# Reshaping a nanobody against a DUF4158 domain-containing protein

Let's begin with a histidine. It sits on a helix near the start of our target, a DUF4158 domain-containing protein from Ktedonobacterales, and its ring can both pack against neighbours and form hydrogen bonds. Facing it is a nanobody. Every structure and effect you meet here is computed, not measured.

The target: MKCQWEHEELIEHWILSAWDQAQVGNKTGATRLGFAVLLKFFQRKGRFPFFKNEIPGGIISFVATQVGVEPSEYLQYDWQGRTIEYHRALIRKALGFKESSQEDAAHATVAHDRSASARTSR

The starting nanobody: EVKLVESGGGLVQPGGSLRLSCAASGSISNFNLMGWYRQTPGKQRDLVADIFSNGNTFYGDSVKGRFTISRDNTKNTVYLQMNSLKPEDTAVYYCYGVLNSGRRYWGQGTQVTVSS

Structure prediction before any mutation:
Amino acid sequence: MKCQWEHEELIEHWILSAWDQAQVGNKTGATRLGFAVLLKFFQRKGRFPFFKNEIPGGIISFVATQVGVEPSEYLQYDWQGRTIEYHRALIRKALGFKESSQEDAAHATVAHDRSASARTSR
Amino acid sequence: EVKLVESGGGLVQPGGSLRLSCAASGSISNFNLMGWYRQTPGKQRDLVADIFSNGNTFYGDSVKGRFTISRDNTKNTVYLQMNSLKPEDTAVYYCYGVLNSGRRYWGQGTQVTVSS
Repeated sequence: MKCQWEHEELIEHWILSAWDQAQVGNKTGATRLGFAVLLKFFQRKGRFPFFKNEIPGGIISFVATQVGVEPSEYLQYDWQGRTIEYHRALIRKALGFKESSQEDAAHATVAHDRSASARTSR
Repeated sequence: EVKLVESGGGLVQPGGSLRLSCAASGSISNFNLMGWYRQTPGKQRDLVADIFSNGNTFYGDSVKGRFTISRDNTKNTVYLQMNSLKPEDTAVYYCYGVLNSGRRYWGQGTQVTVSS
């Protein structure tokens, strides 16, 4: 895979920060790689992947190198199990804690249900 | 500001070797990632090699097994050892780096020509 956008995509969006590495923590093997991929994908797209093969193999390899896991371990990450559900929940919580716009999202929901919410000085 | 300066390019016969250097004006320990890509006229840029702060390396498929990236923190330099060179490796080779902050830097490039 030799296109310019792929290399720039990797550098721009698929490098794990120190914060990302802390979220990955002490996970190992398939769990470590699967979690790291889900985390970076969610940060990039604002959603989780709909299916395992949505993520190109080049991206999987790039992430795997950073977390010290063989790319083939990705095949062992269960896309229908409780582990992935747990990882999705952890990631939503971690990014929601990190996001300063949580109150804005809650406000938008309240504003939709109640046109004159006291929470905003409307 | 960090500057990245490539050197070591040149003309080499097929099967030969070259060693590229990328000298940084600041400490390379502040980079999360440093690496090389290459550009052939009329073609898309190729990923050549990356080296991460943890020491792990990532290679493009066309160079795996032939090229080796390394870094020397005491000289603030990243190296690309290129062995078993082929005419298809002819390109301008660019160094780049990504700081821990996410800020990116690119060099000006060095020409490598593989020709009999």

Numbering is sequential along each chain, with no antibody scheme. Our histidine is target H7, and it shares the site with I11 and E12, the loop residue I15, and a second helix bearing F62, T65 and Q66. Each step makes replacements in the nanobody's best design so far, which we call the reference.

## Step 1: N56F and Y96L

For binding to the target, N56F in CDR2 with Y96L in CDR3 is predicted to be very harmful. In the reference, N56 hydrogen-bonds to the backbone of target T65, and Y96 to target H7. Neither new side chain can make such a bond, and the variant has no reliable pose.

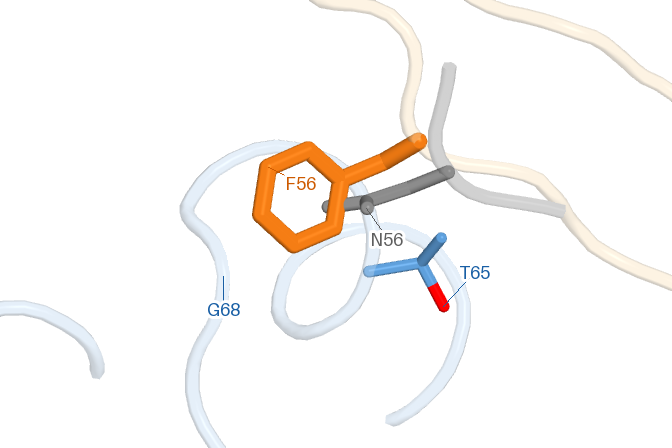
N56F near target T65 and G68, with the old side chain gray, the new one orange and target residues blue. The close-ups each come from a single predicted structure, whose polar contacts are dashed; the text counts only contacts that most of the models share.

## Step 2: V98W and R104N

Provided V98W and R104N are present in CDR3, the nanobody's predicted hold loosens sharply. V98 rests on target I15, while R104 lies against target I11 and forms a salt bridge with E12. Added bulk or lost charge could be responsible, but the placement is too uncertain to tell.

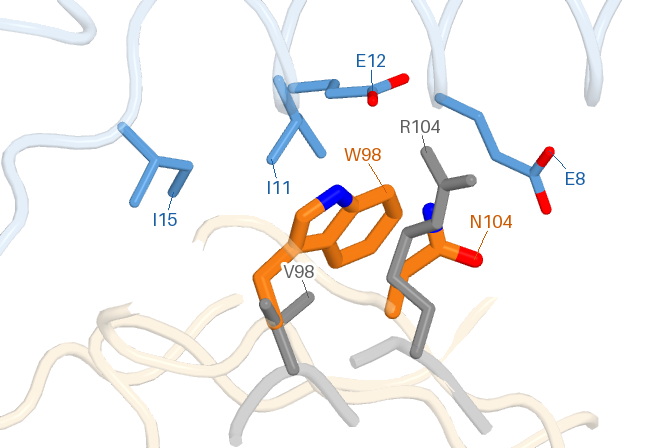
V98W and R104N with target E8, I11, E12 and I15.

## Step 3: L33R

Predicted affinity following L33R, in CDR1, turns out far lower. The leucine touches target I15, and with arginine no convincing complex emerges. A long, charged side chain probably suits this greasy spot poorly.

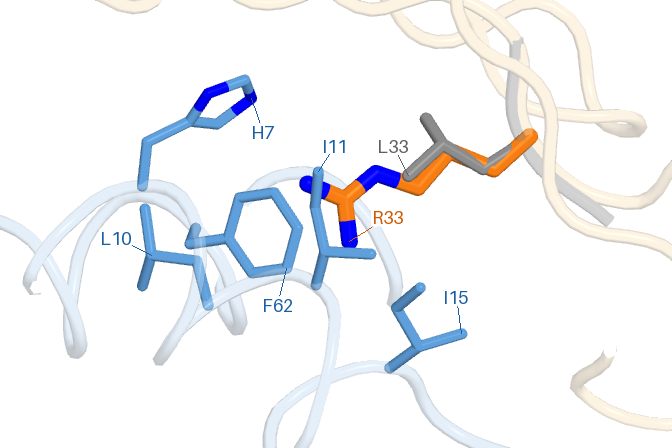
L33R laid onto the earlier design's pose, with target H7, L10, I11, I15 and F62.

## Step 4: F52I and V98F

We compare F52I in CDR2 plus V98F in CDR3 with the reference, and the computed outcome is strongly negative for binding. F52 spreads its ring over target F62, T65 and Q66. We shrink that side chain while enlarging the one beside target I15, and the unsettled pose cannot separate the effects.

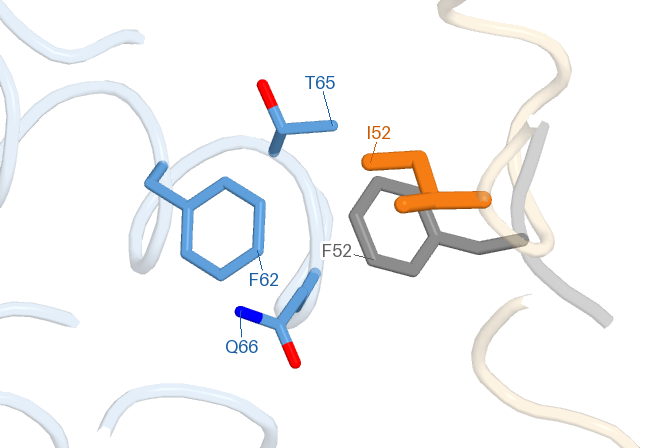
F52I with target F62, T65 and Q66.

## Step 5: F52A and N56T

What the CDR2 pair F52A and N56T does to predicted binding is reduce it greatly. Alanine gives up the ring covering the target's second helix, and threonine may not reproduce asparagine's bond to target T65. Either could matter, and we get no dependable new contacts to inspect.

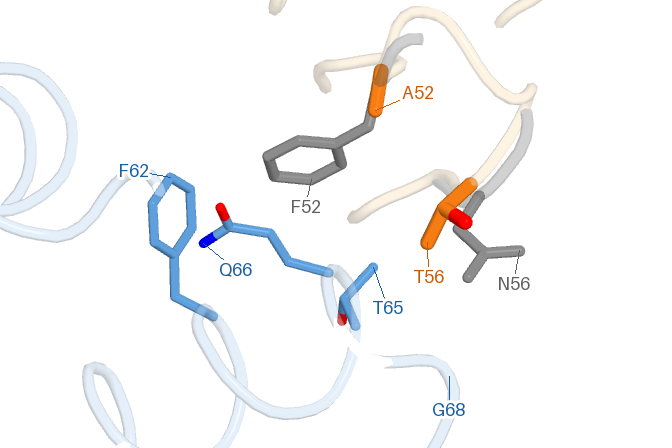
F52A and N56T laid onto the earlier design's pose, with target F62, T65, Q66 and G68.

## Step 6: Y96D

For modelled binding, Y96D alone is very damaging. The tyrosine reaches target H7 and I11, whereas the aspartate variant finds no clear position on the target. We can infer that a short acid supplies neither the reach nor the nonpolar surface of that ring.

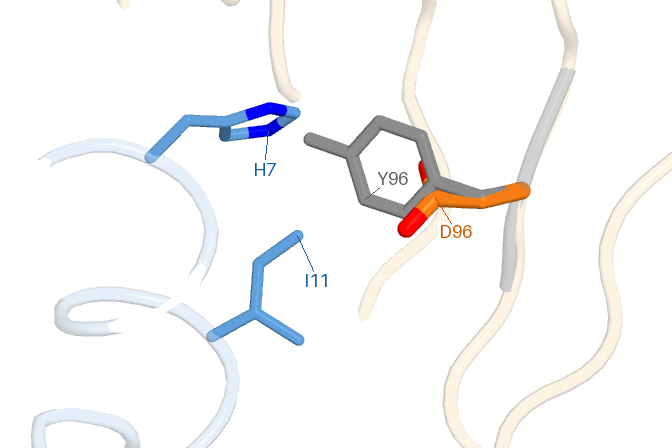
Y96D laid onto the earlier design's pose, with target H7 and I11.

## Step 7: N56L

With N56L alone, the hold is expected to loosen. Leucine is about the size of asparagine but cannot hydrogen-bond to the backbone of target T65, and the pose becomes doubtful. This CDR2 position may be a poor home for a branched, greasy side chain.

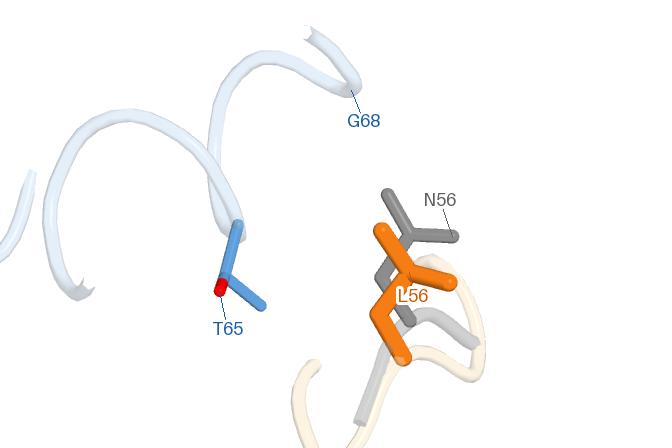
N56L with target T65 and G68.

## Step 8: Y96F and R104Q

Computed affinity after Y96F and R104Q comes out much lower. These look like gentle replacements, yet they remove the hydroxyl that can bond to target H7 and the charge that pairs with target E12. No trustworthy pose remains, and we cannot divide the blame.

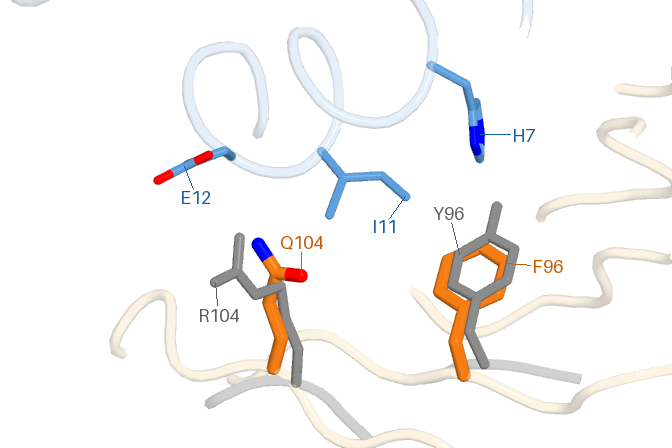
Y96F and R104Q with target H7, I11 and E12.

## Step 9: N32Y and T57F

Set against the reference, N32Y in CDR1 with T57F in CDR2 is decidedly negative for predicted binding. N32 touches target I15 and bonds to the backbone of L16, while T57 only grazes target T65. Two large rings may be hard to accommodate, though the uncertain placement leaves that a guess.

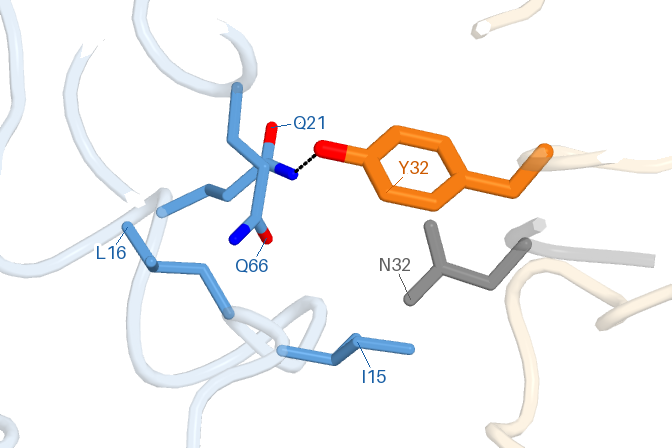
N32Y with target I15, L16, Q21 and Q66.

## Step 10: Y96H and R104H

The variant carrying Y96H and R104H cuts modelled binding severely. Histidine is shorter than either original residue and mostly uncharged at neutral pH, so it may stand in poorly opposite target H7 and E12. The nanobody has no well-defined pose.

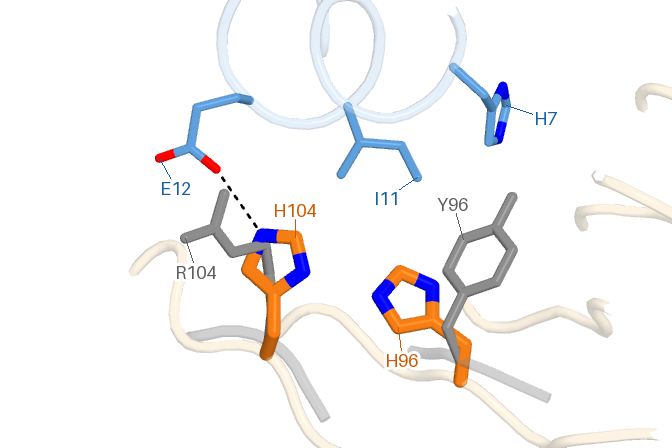
Y96H and R104H with target H7, I11 and E12.

## Step 11: N32V and R104L

For binding, N32V with R104L is predicted to be highly detrimental. These nonpolar side chains can supply neither a hydrogen bond to target L16 nor a salt bridge to target E12. We have no credible complex, and we stay with the starting design.

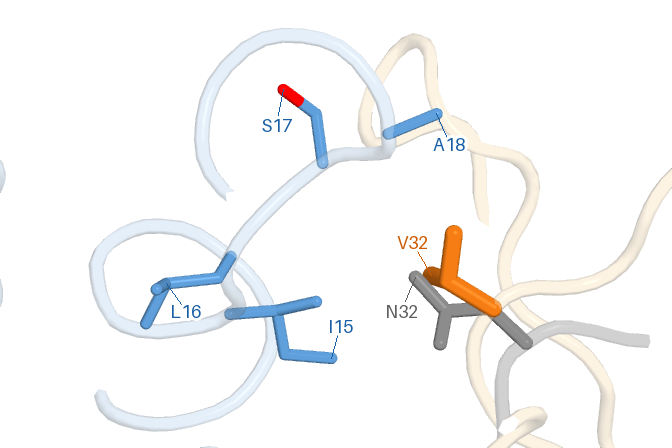
N32V with target I15, L16, S17 and A18.

## Step 12: L99S and G102L

Provided L99S and G102L are present in CDR3, the predicted hold tightens. Position 99 makes no lasting target contact before or after, but L102 now rests on target I15, which the glycine did not. That nonpolar pairing is a plausible cause, although neither replacement is tested alone.

The rest of the interface adjusts as well. Nanobody D50 meets target H7, framework residues Y37 and L47 pick up target Q4 and K2 respectively, and Y96 leaves target I11. We carry both replacements into the new reference.

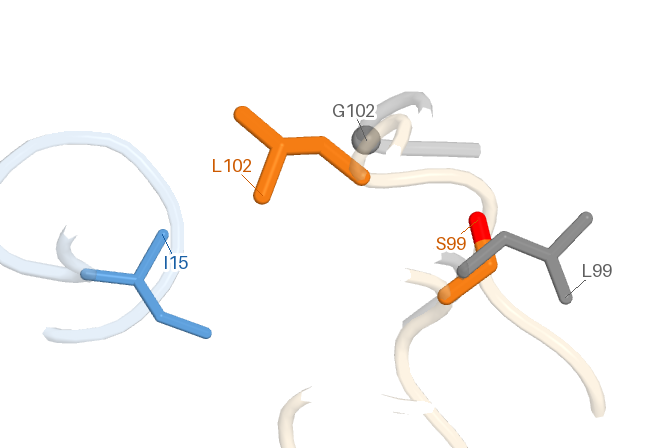
G102L and L99S with target I15.

## Step 13: D50W and F58I

Predicted affinity following D50W and F58I, both in CDR2, turns out higher. D50 touches and hydrogen-bonds to target H7, whereas tryptophan spans target H7, L10, I11 and F62, bridging the two helices. In the reference, F58 lies against target K2, but isoleucine settles on target F62 and T65.

Framework Y37 loses its contacts with target Q4 and H7. Broader nonpolar packing seems to outweigh such losses, with the credit belonging to the pair. Both replacements join the reference.

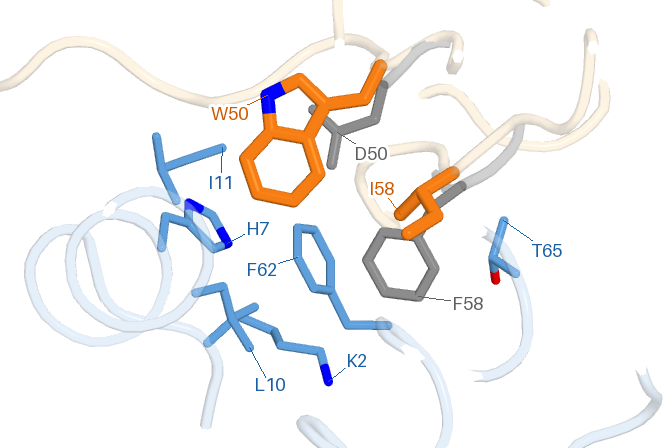
D50W and F58I with target K2, H7, L10, I11, F62 and T65.

## Step 14: L33F

We compare L33F with this reference, and the computed outcome is strongly negative for binding. Leucine and phenylalanine both touch target I11 and I15, so look at the neighbours. W50 loses target I11 and V98 loses target I15, even as Y37 and Y96 regain contacts. The ring perhaps crowds the surrounding packing, and together with L33R this suggests little room for anything larger than leucine.

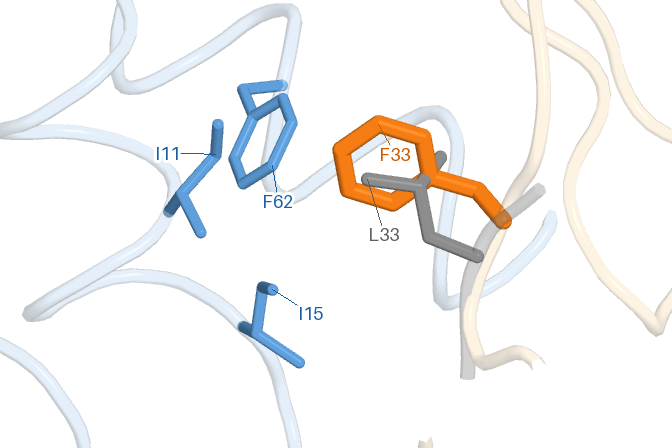
L33F with target I11, I15 and F62.

## Step 15: R104Q

What R104Q alone does to predicted binding is reduce it. Here the arginine forms salt bridges with target E8 and E12, while glutamine merely leans on target I11. Small contact changes elsewhere do not make up the difference. The positive charge probably matters, which fits every earlier variant at this position.

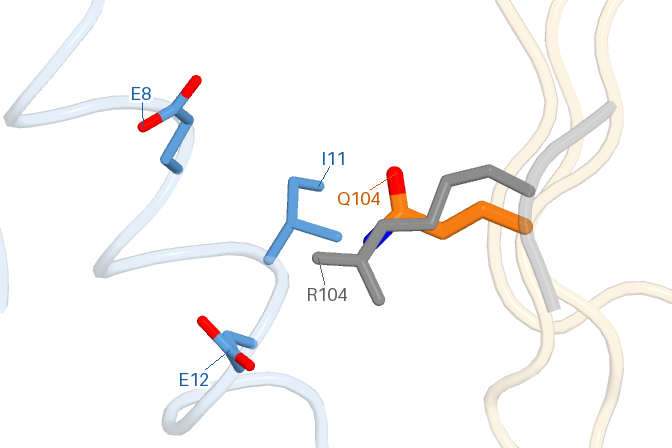
R104Q with target E8, I11 and E12.

## Step 16: N56S

For modelled binding, N56S is harmful. Serine keeps both the packing and the backbone hydrogen bond at target T65, so its own contacts do not explain the drop. Neighbouring N54 does lose its bond to that backbone, which may reflect a shift in CDR2.

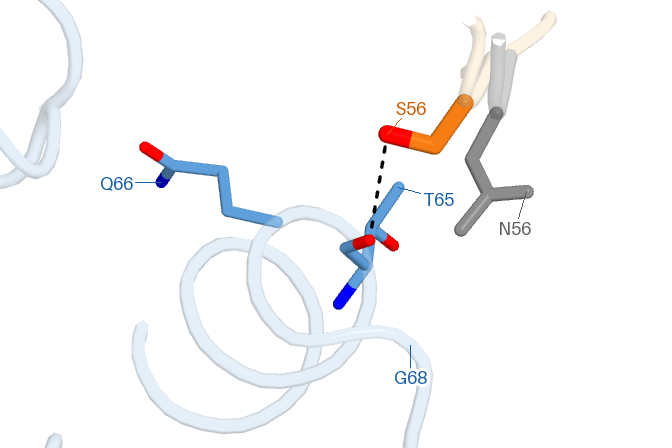
N56S with target T65, Q66 and G68.

## Step 17: N56G

With N56G in place, the hold is expected to tighten. Glycine gives up the hydrogen bond and only brushes target T65, so direct contacts cannot account for the gain. Perhaps the loop prefers a backbone shape that comes easily to glycine, fairly easily to asparagine, and less so to the other residues tried. We keep this replacement.

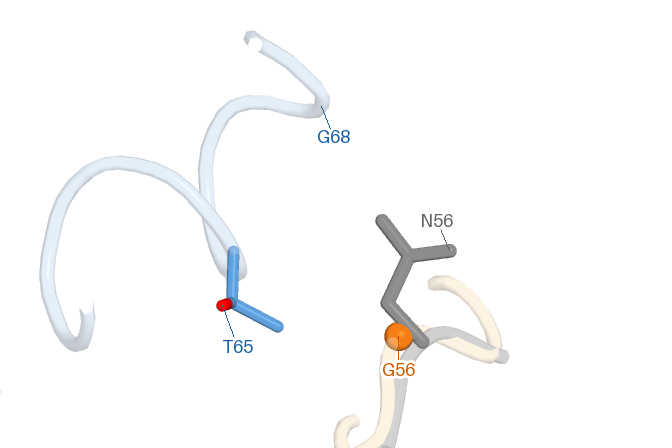
N56G with target T65 and G68.

## The resulting design

The best design overall carries D50W, N56G, F58I, L99S and G102L. It is predicted to bind far better than the start, and its modelled interface is confident.

Its sequence: EVKLVESGGGLVQPGGSLRLSCAASGSISNFNLMGWYRQTPGKQRDLVAWIFSNGGTIYGDSVKGRFTISRDNTKNTVYLQMNSLKPEDTAVYYCYGVSNSLRRYWGQGTQVTVSS

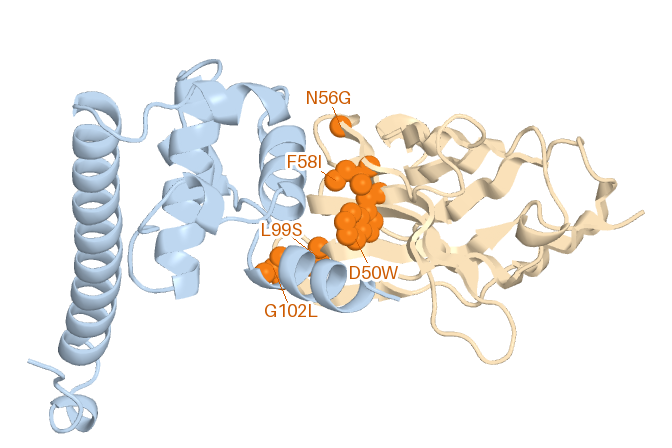
The whole final complex, with the target pale blue, the nanobody pale orange and side chains that differ from the start as orange spheres.

## What this target wants

The predictions favor broad nonpolar coverage of the target's two helices. Nanobody W50 spans target H7, L10, I11 and F62, with framework L47 also on H7, while aromatic F52 and aliphatic I58 cover target F62 and T65. Leucine at 33 and valine at 98 finish against target F62 and I11 respectively, and L102 joins N32 on target I15. Several of these preferences rest only on paired replacements.

Around that core, the predictions favor a positive R104 opposite target E12, N54 bonding to the backbone of target T65 and Q66, and glycine at 56. They disfavor arginine or phenylalanine at 33, leucine or serine at 56, losing the charge at 104 and, at least in the starting design, aspartate at 96.